# An antibody Fv against a CCA-adding enzyme C-terminal domain

Our target was a CCA-adding enzyme C-terminal domain-containing protein from the Rhizobium/Agrobacterium group. The site was mostly helical, with charged side chains surrounding a few nonpolar ones.

Target sequence: MPKDAERLAALAARLRLSKAETRFLDHFARAPKPAESIKDAVFDRDLYRYGTEGIIAVLKLELASARTRAEDDSGAMARTARLSALLKRAEAFVKPQFPLSGADVLAAGVEPGPRVGKVLKTIEDEWVAASFAADRAKLIARIKDLSGT

Starting Fv: VH: DVQLQESGPSLVKPSQTLSLTCSVTGDSVDKGYWSWIRKFPGNRLEYMGYVYKGGKTYYNPSLKSRISITRDTSKNQYYLDLNSVTTEDTATYYCANDDGEYWGQGTLVTVSA VL: DIVLTQSPATLSVTPGNSVSLSCRASQSIGGFLHWYQQKSHESPRLLIKYTRSLVSGIPSRFSGSGSGTDFTLSINSVETEDFGMYFCQQDKSLPYTFGGGTKLEIK

Predicted structure:
């Protein structure tokens, strides 16, 4: 099945799909296919960014394909085990809550206006890249340093 | 995910108006800031201005009386008009989102008699 | 207008070596400095925003540092695909401005 979001959106409209069905097809079309050797931290970042539904669907399709081949190839059995582990991780994923809002950016010295949202997005991206480890105080300190007050 | 593409003439005569269109997919021109930037021969980049939600604009003072940036939210496009061009306006013109993460491919516009 | 002065204008390097590119602002811009790469016949590509925030998909050999008026883009172990133009850009104050660029070329 093609993962072209535009073609899937057109199909959803033509088939009169529900909101939930349309959202699912969109998530599936946009979901990255995890590399076999993906590290858990990188995988969790993808789950945060793209959501779990699409990635779970991709993994289920990859797992079904890998199981068909595992009967003939020990390498395919190892792939099946890895895909199953990633699927379990995705199904258990609890999305971390980003601890800041626009009010925090304003309070840290960034002028009101469009910059607030741009800074907030950048700080969230940094927090995600650090595997959600930075606490609220560290993130606020970053904004204060950025603003150069 | 977001794509921008410039379109318009590649040749404009002096004193005419240079008019370009930026077509946007994957995001709405009614949200955020949408910019025009140009690159002169010799690698000098100039920020020309933006259009923002509600149709609000900013224009670089170096261009103030000659530039107009507008949008059509129904077509998801925004536009550059640069009046009274001279050969000094020969440049590659880019549209970009305000973050600078997404740029069009650029279009070379030559101003020549 | 805030003037961004990039140096050197041209930097020749053997692949595998590391380089640093300088951008100096005519007045303090806090951390509101961004770095772009531009190769021949391509659009500018954002590498780093807000001095040091690496853009998704950009290799980790790129890094940024500095604050206020003095900023540096560093490339650890330059690869052949890194050759091209590099521009800094500030968005602290309108009009936003770009540096004059540094050309990174093979030695």

Every structure and outcome here was computed, and none was measured. HC and LC mark the antibody's heavy and light chains, and residues without either label belong to the target. Numbering runs sequentially along each chain rather than by an antibody scheme.

At the start, HC Y33 rested on P114, while HC D98 and LC D91 formed salt bridges with K118 and R115, respectively. LC F32 and LC Y50 flanked L146. Each variant was made from, and compared with, the best design so far, which we'll call the template.

## The light chain around L146

We begin with LC Y50L, which raised predicted affinity and became the template. The CDR-L2 tyrosine had lain against V119, T122 and L146, and leucine reached the same residues, though without the backbone hydrogen bond to R142. Elsewhere, HC Y33 gained G113, HC Y50 gained P114 and LC F32 gained V110, while LC D91 lost its salt bridge with R115. A smaller aliphatic group may have suited this largely nonpolar patch and let the Fv settle.

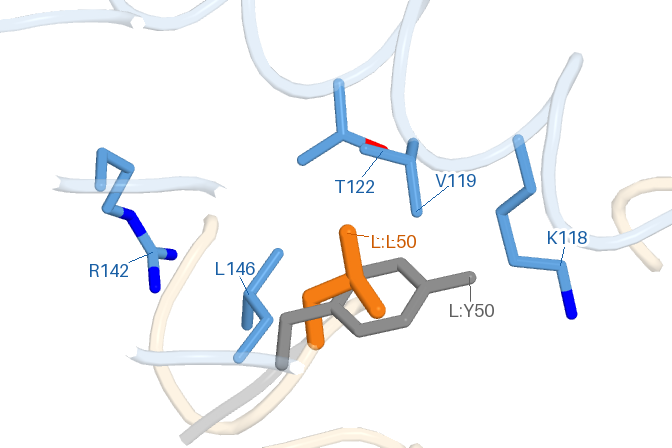
LC Y50L beside V119, T122, R142 and L146, with the old side chain in gray, the new one in orange and the target in blue. These views use one predicted model apiece and draw its polar contacts as dashes; the text follows the consensus of the predictions, so the two can differ.

With LC I29Y, predicted affinity fell. This CDR-L1 isoleucine had only grazed L146, and tyrosine found no lasting contact. Position 29 usually points inward to support the loop, so a bulky ring may have disturbed its shape.

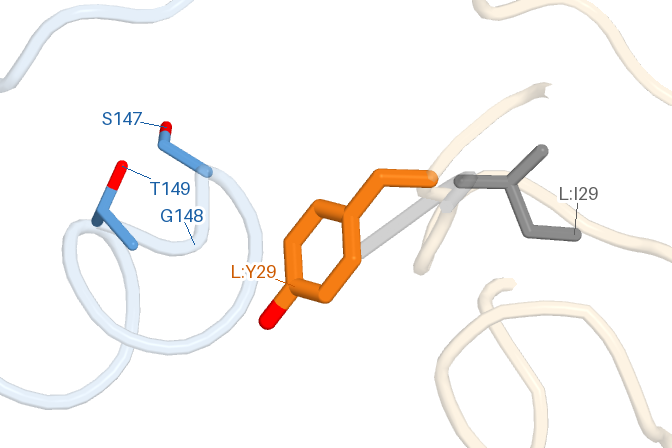
LC I29Y near S147, G148 and T149.

HC Y33F + LC I29V + LC S93Q was predicted to destabilize the complex. Phenylalanine covered G113 and P114 as tyrosine had, valine lost the faint touch on L146, and glutamine, like serine, merely brushed R115. LC S28 even gained a hydrogen bond to the T149 backbone. These contacts don't explain the decline, and we cannot blame any one mutation.

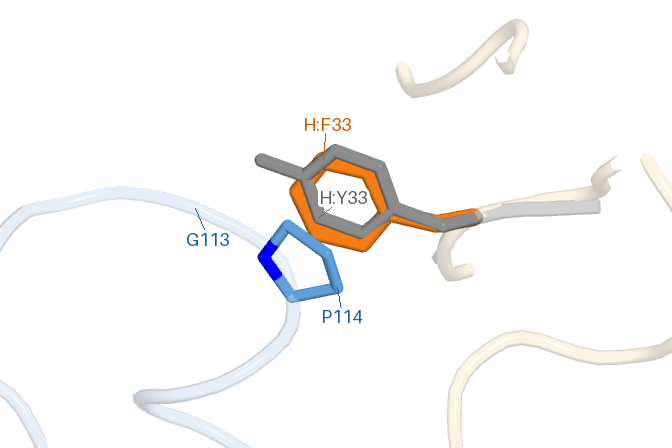
HC Y33F beside G113 and P114.

LC D91E, in CDR-L3, left predicted affinity about level, so the template stayed. Aspartate had been pairing with K118. The longer glutamate kept that salt bridge and added packing and hydrogen bonds with R115. However, LC G31 and LC F32 lost L146, and LC L50 lost T122, which perhaps cancelled the gain.

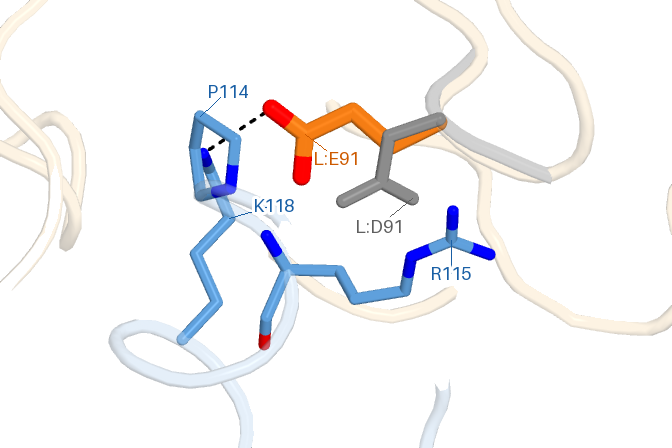
LC D91E with P114, R115 and K118, the old binder overlaid on the new pose.

LC F32Y made little difference to predicted stability and was set aside. In CDR-L1, phenylalanine had touched V110, R115, V119, L146 and S147, whereas tyrosine held only R115 and L146. LC K92 also lost its backbone hydrogen bond to R115.

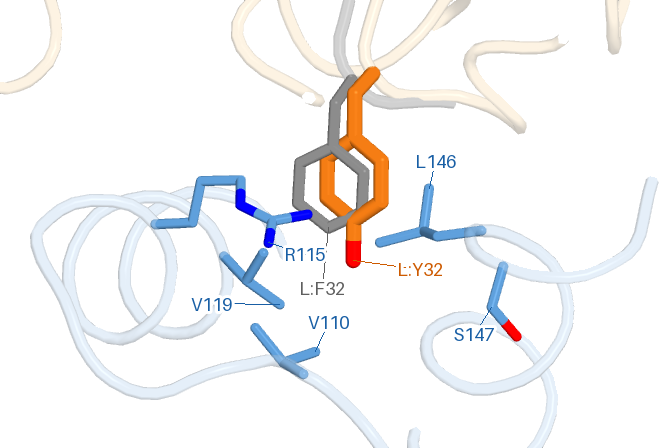
LC F32Y among V110, R115, V119, L146 and S147.

Under LC F32M, predicted affinity again held steady, and the template was unchanged. Methionine lay against R115, V119 and L146. Apparently a flexible nonpolar chain could replace the ring, and the contacts with V110 and S147 were dispensable.

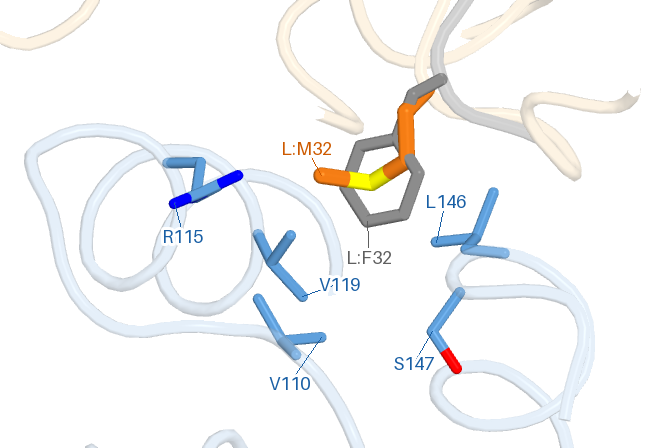
LC F32M among V110, R115, V119, L146 and S147.

## The rim near R142 and L146

Next came LC R52D, and predicted affinity dropped. This CDR-L2 arginine had sat close to R142, so reversing its charge might seem attractive. But aspartate made no steady contact, and the pose shifted, pulling LC G31 and LC F32 off L146 and LC L50 off T122. Removing the repulsion was evidently not enough.

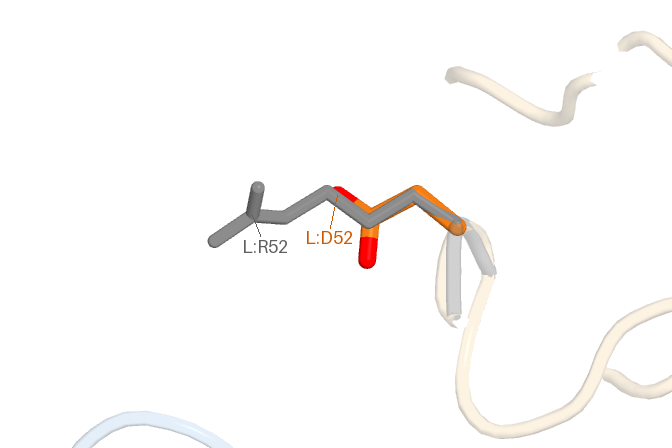
LC R52D, with the old binder overlaid on the new pose and no target residue close enough to draw.

LC G31Y was roughly neutral for predicted stability and was not kept. Glycine had made a backbone-to-backbone hydrogen bond with L146. Tyrosine leaned on G148 instead, while LC F32 lost L146 and LC S53 lost its hydrogen bond to E126. New packing seems to have been traded for old.

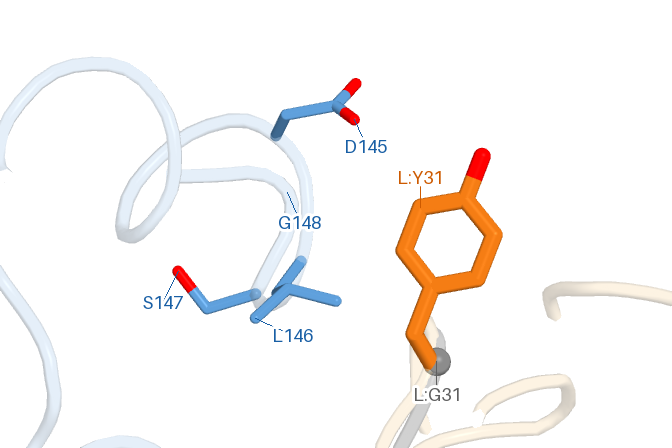
LC G31Y near D145, L146, S147 and G148, the old binder overlaid on the new pose.

Nor did LC G31S move predicted affinity appreciably or replace the template. Serine bonded to the L146 backbone through its side chain. The heavy chain picked up P112, G113 and G117 as the light chain gave up some packing on L146 and T122, suggesting another even exchange.

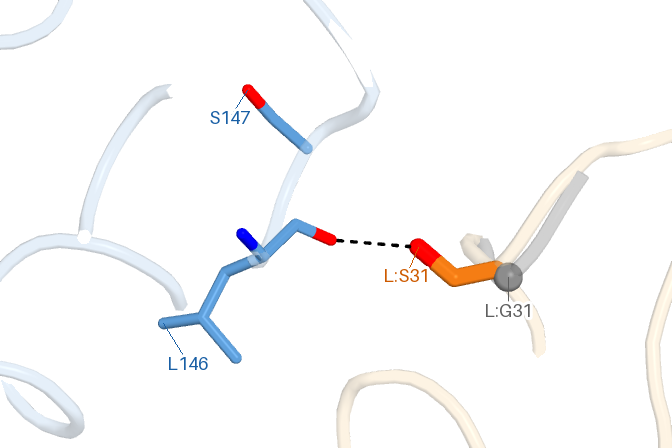
LC G31S beside L146 and S147, the old binder overlaid on the new pose.

## The P114 region and the E126 edge

HC Y52W + LC R52W was predicted to stabilize the complex, and both mutations entered the template. In CDR-H2, tyrosine had made no steady contact, whereas tryptophan reached G113 and P114. On the light chain, tryptophan replaced the like-charge encounter with packing on E126 and R142. Broad rings suit both proline and the flat end of arginine, so either mutation could have contributed.

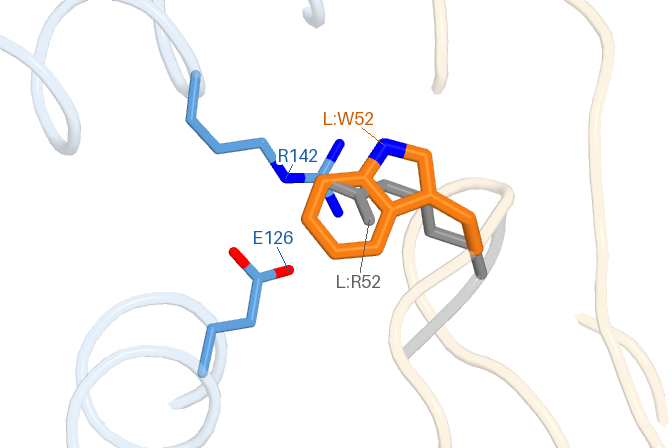
LC R52W beside E126 and R142.

With HC D98F, predicted affinity rose, giving us a new template. By this point the CDR-H3 aspartate was only skimming K118. Phenylalanine packed against P114, R115 and K118, and LC H34 gained a hydrogen bond to K118. The gain came even though HC W52 left the target and HC D99 lost a salt bridge with K121. Lysine and arginine have long hydrocarbon stems, and covering them was probably worth more than a loosely placed charge.

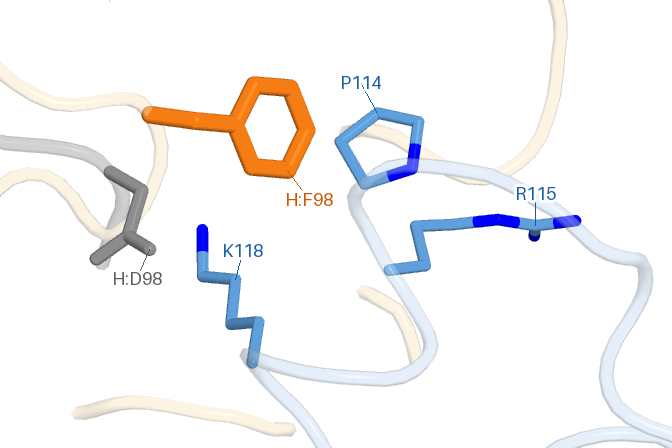
HC D98F against P114, R115 and K118.

LC W52L left predicted stability essentially unchanged, so tryptophan remained. Leucine gave up E126 but still rested on R142. Alongside the aspartate result, this suggested that the position needed nonpolar contact with R142 more than a ring as such.

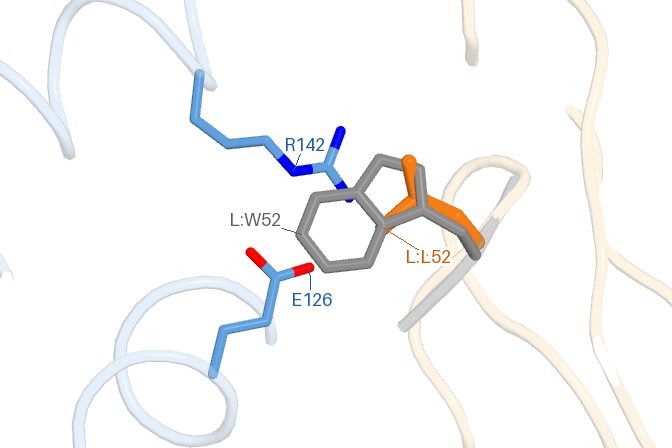
LC W52L beside E126 and R142.

## The light-chain loops, from R49 to K118

LC F32Y + LC S56W + LC L94T raised predicted affinity, and the whole set was carried forward. Tyrosine touched R115 and L146, just as phenylalanine had in this template, and position 94 stayed clear of the target. At the end of CDR-L2, serine had made no steady contact, but tryptophan packed against R49 and Y50 and hydrogen-bonded to Y50. That new patch is the likeliest explanation, especially as LC F32Y had been neutral earlier, but no variant isolated LC S56W.

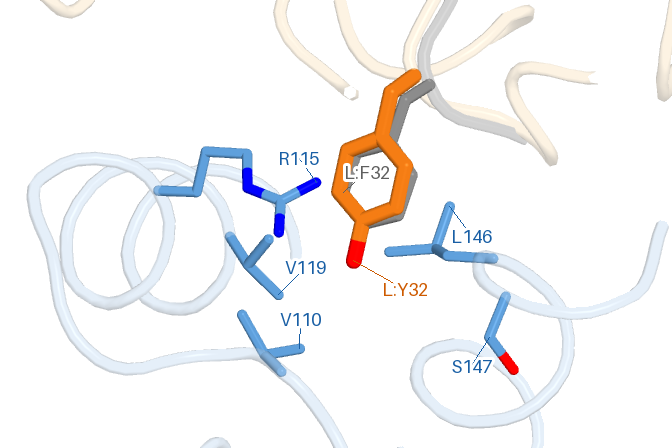
LC F32Y among V110, R115, V119, L146 and S147.

LC L50Q lowered predicted affinity. Glutamine kept leucine's packing on V119, T122 and L146, along with the backbone hydrogen bond to R142, which had since returned. LC Y32 gained hydrogen bonds to R115 and S147, while LC K49 lost one to T122 and LC K92 lost one to R115. Burying a polar amide against valine and leucine was probably costly.

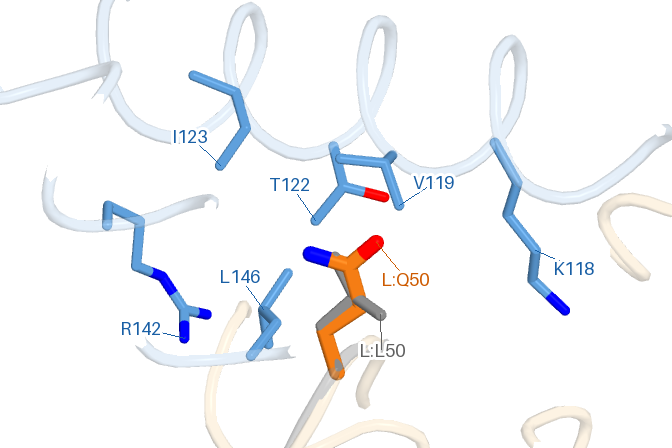
LC L50Q among V119, T122, R142 and L146.

LC H34Q + LC K92E was predicted to destabilize the complex severely. In CDR-L1, glutamine still touched K118 but lacked histidine's hydrogen bond. In CDR-L3, glutamate removed a like charge near R115 and kept the backbone bond, yet formed no salt bridge. The hydrogen bonds from LC K49 to T122 and from LC W56 to Y50 also vanished. These losses may have added up, but we cannot separate the two mutations.

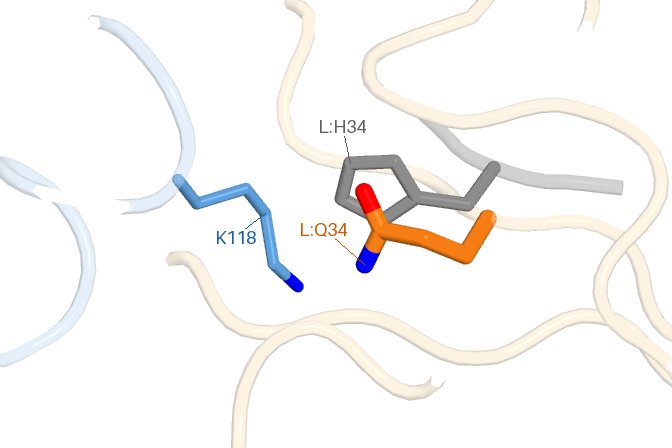
LC H34Q beside K118.

## The whole interface

The best design carried HC Y52W + HC D98F + LC F32Y + LC Y50L + LC R52W + LC S56W + LC L94T. Its predicted affinity was far above that of the start, and its interface was modelled with confidence.

Final Fv: VH: DVQLQESGPSLVKPSQTLSLTCSVTGDSVDKGYWSWIRKFPGNRLEYMGYVWKGGKTYYNPSLKSRISITRDTSKNQYYLDLNSVTTEDTATYYCANFDGEYWGQGTLVTVSA VL: DIVLTQSPATLSVTPGNSVSLSCRASQSIGGYLHWYQQKSHESPRLLIKLTWSLVWGIPSRFSGSGSGTDFTLSINSVETEDFGMYFCQQDKSTPYTFGGGTKLEIK

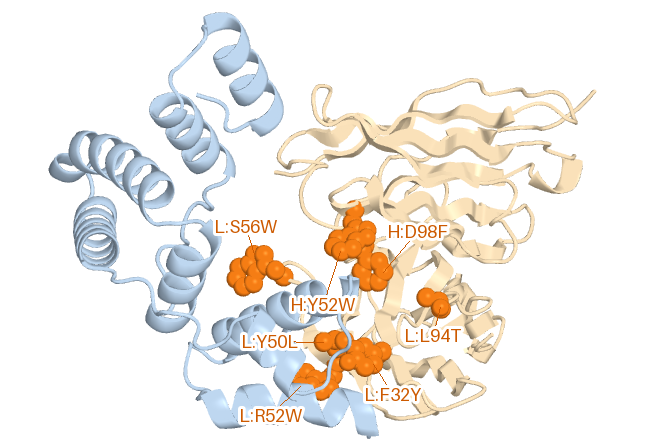
The final complex, with the target in pale blue, the binder in pale orange and the side chains that differ from the start as orange spheres.

So what did this target want? The predictions favored nonpolar cover: leucine at LC 50 against V119, T122 and L146, phenylalanine at HC 98 over P114, R115 and K118, and tryptophan or leucine at LC 52 against R142. LC 32 accepted phenylalanine, tyrosine or methionine beside R115 and L146. Tryptophan at LC 56, reaching R49 and Y50, looked useful, though it was only tested with other mutations.

Around that packing, the favored designs kept tyrosines at HC 33 and HC 50 on P114, and an acid at LC 91 and histidine at LC 34 facing K118. The predictions argued against glutamine at LC 50, tyrosine at LC 29, and LC H34Q + LC K92E together. They also gave no support to adding acids simply because the site was rich in arginine and lysine.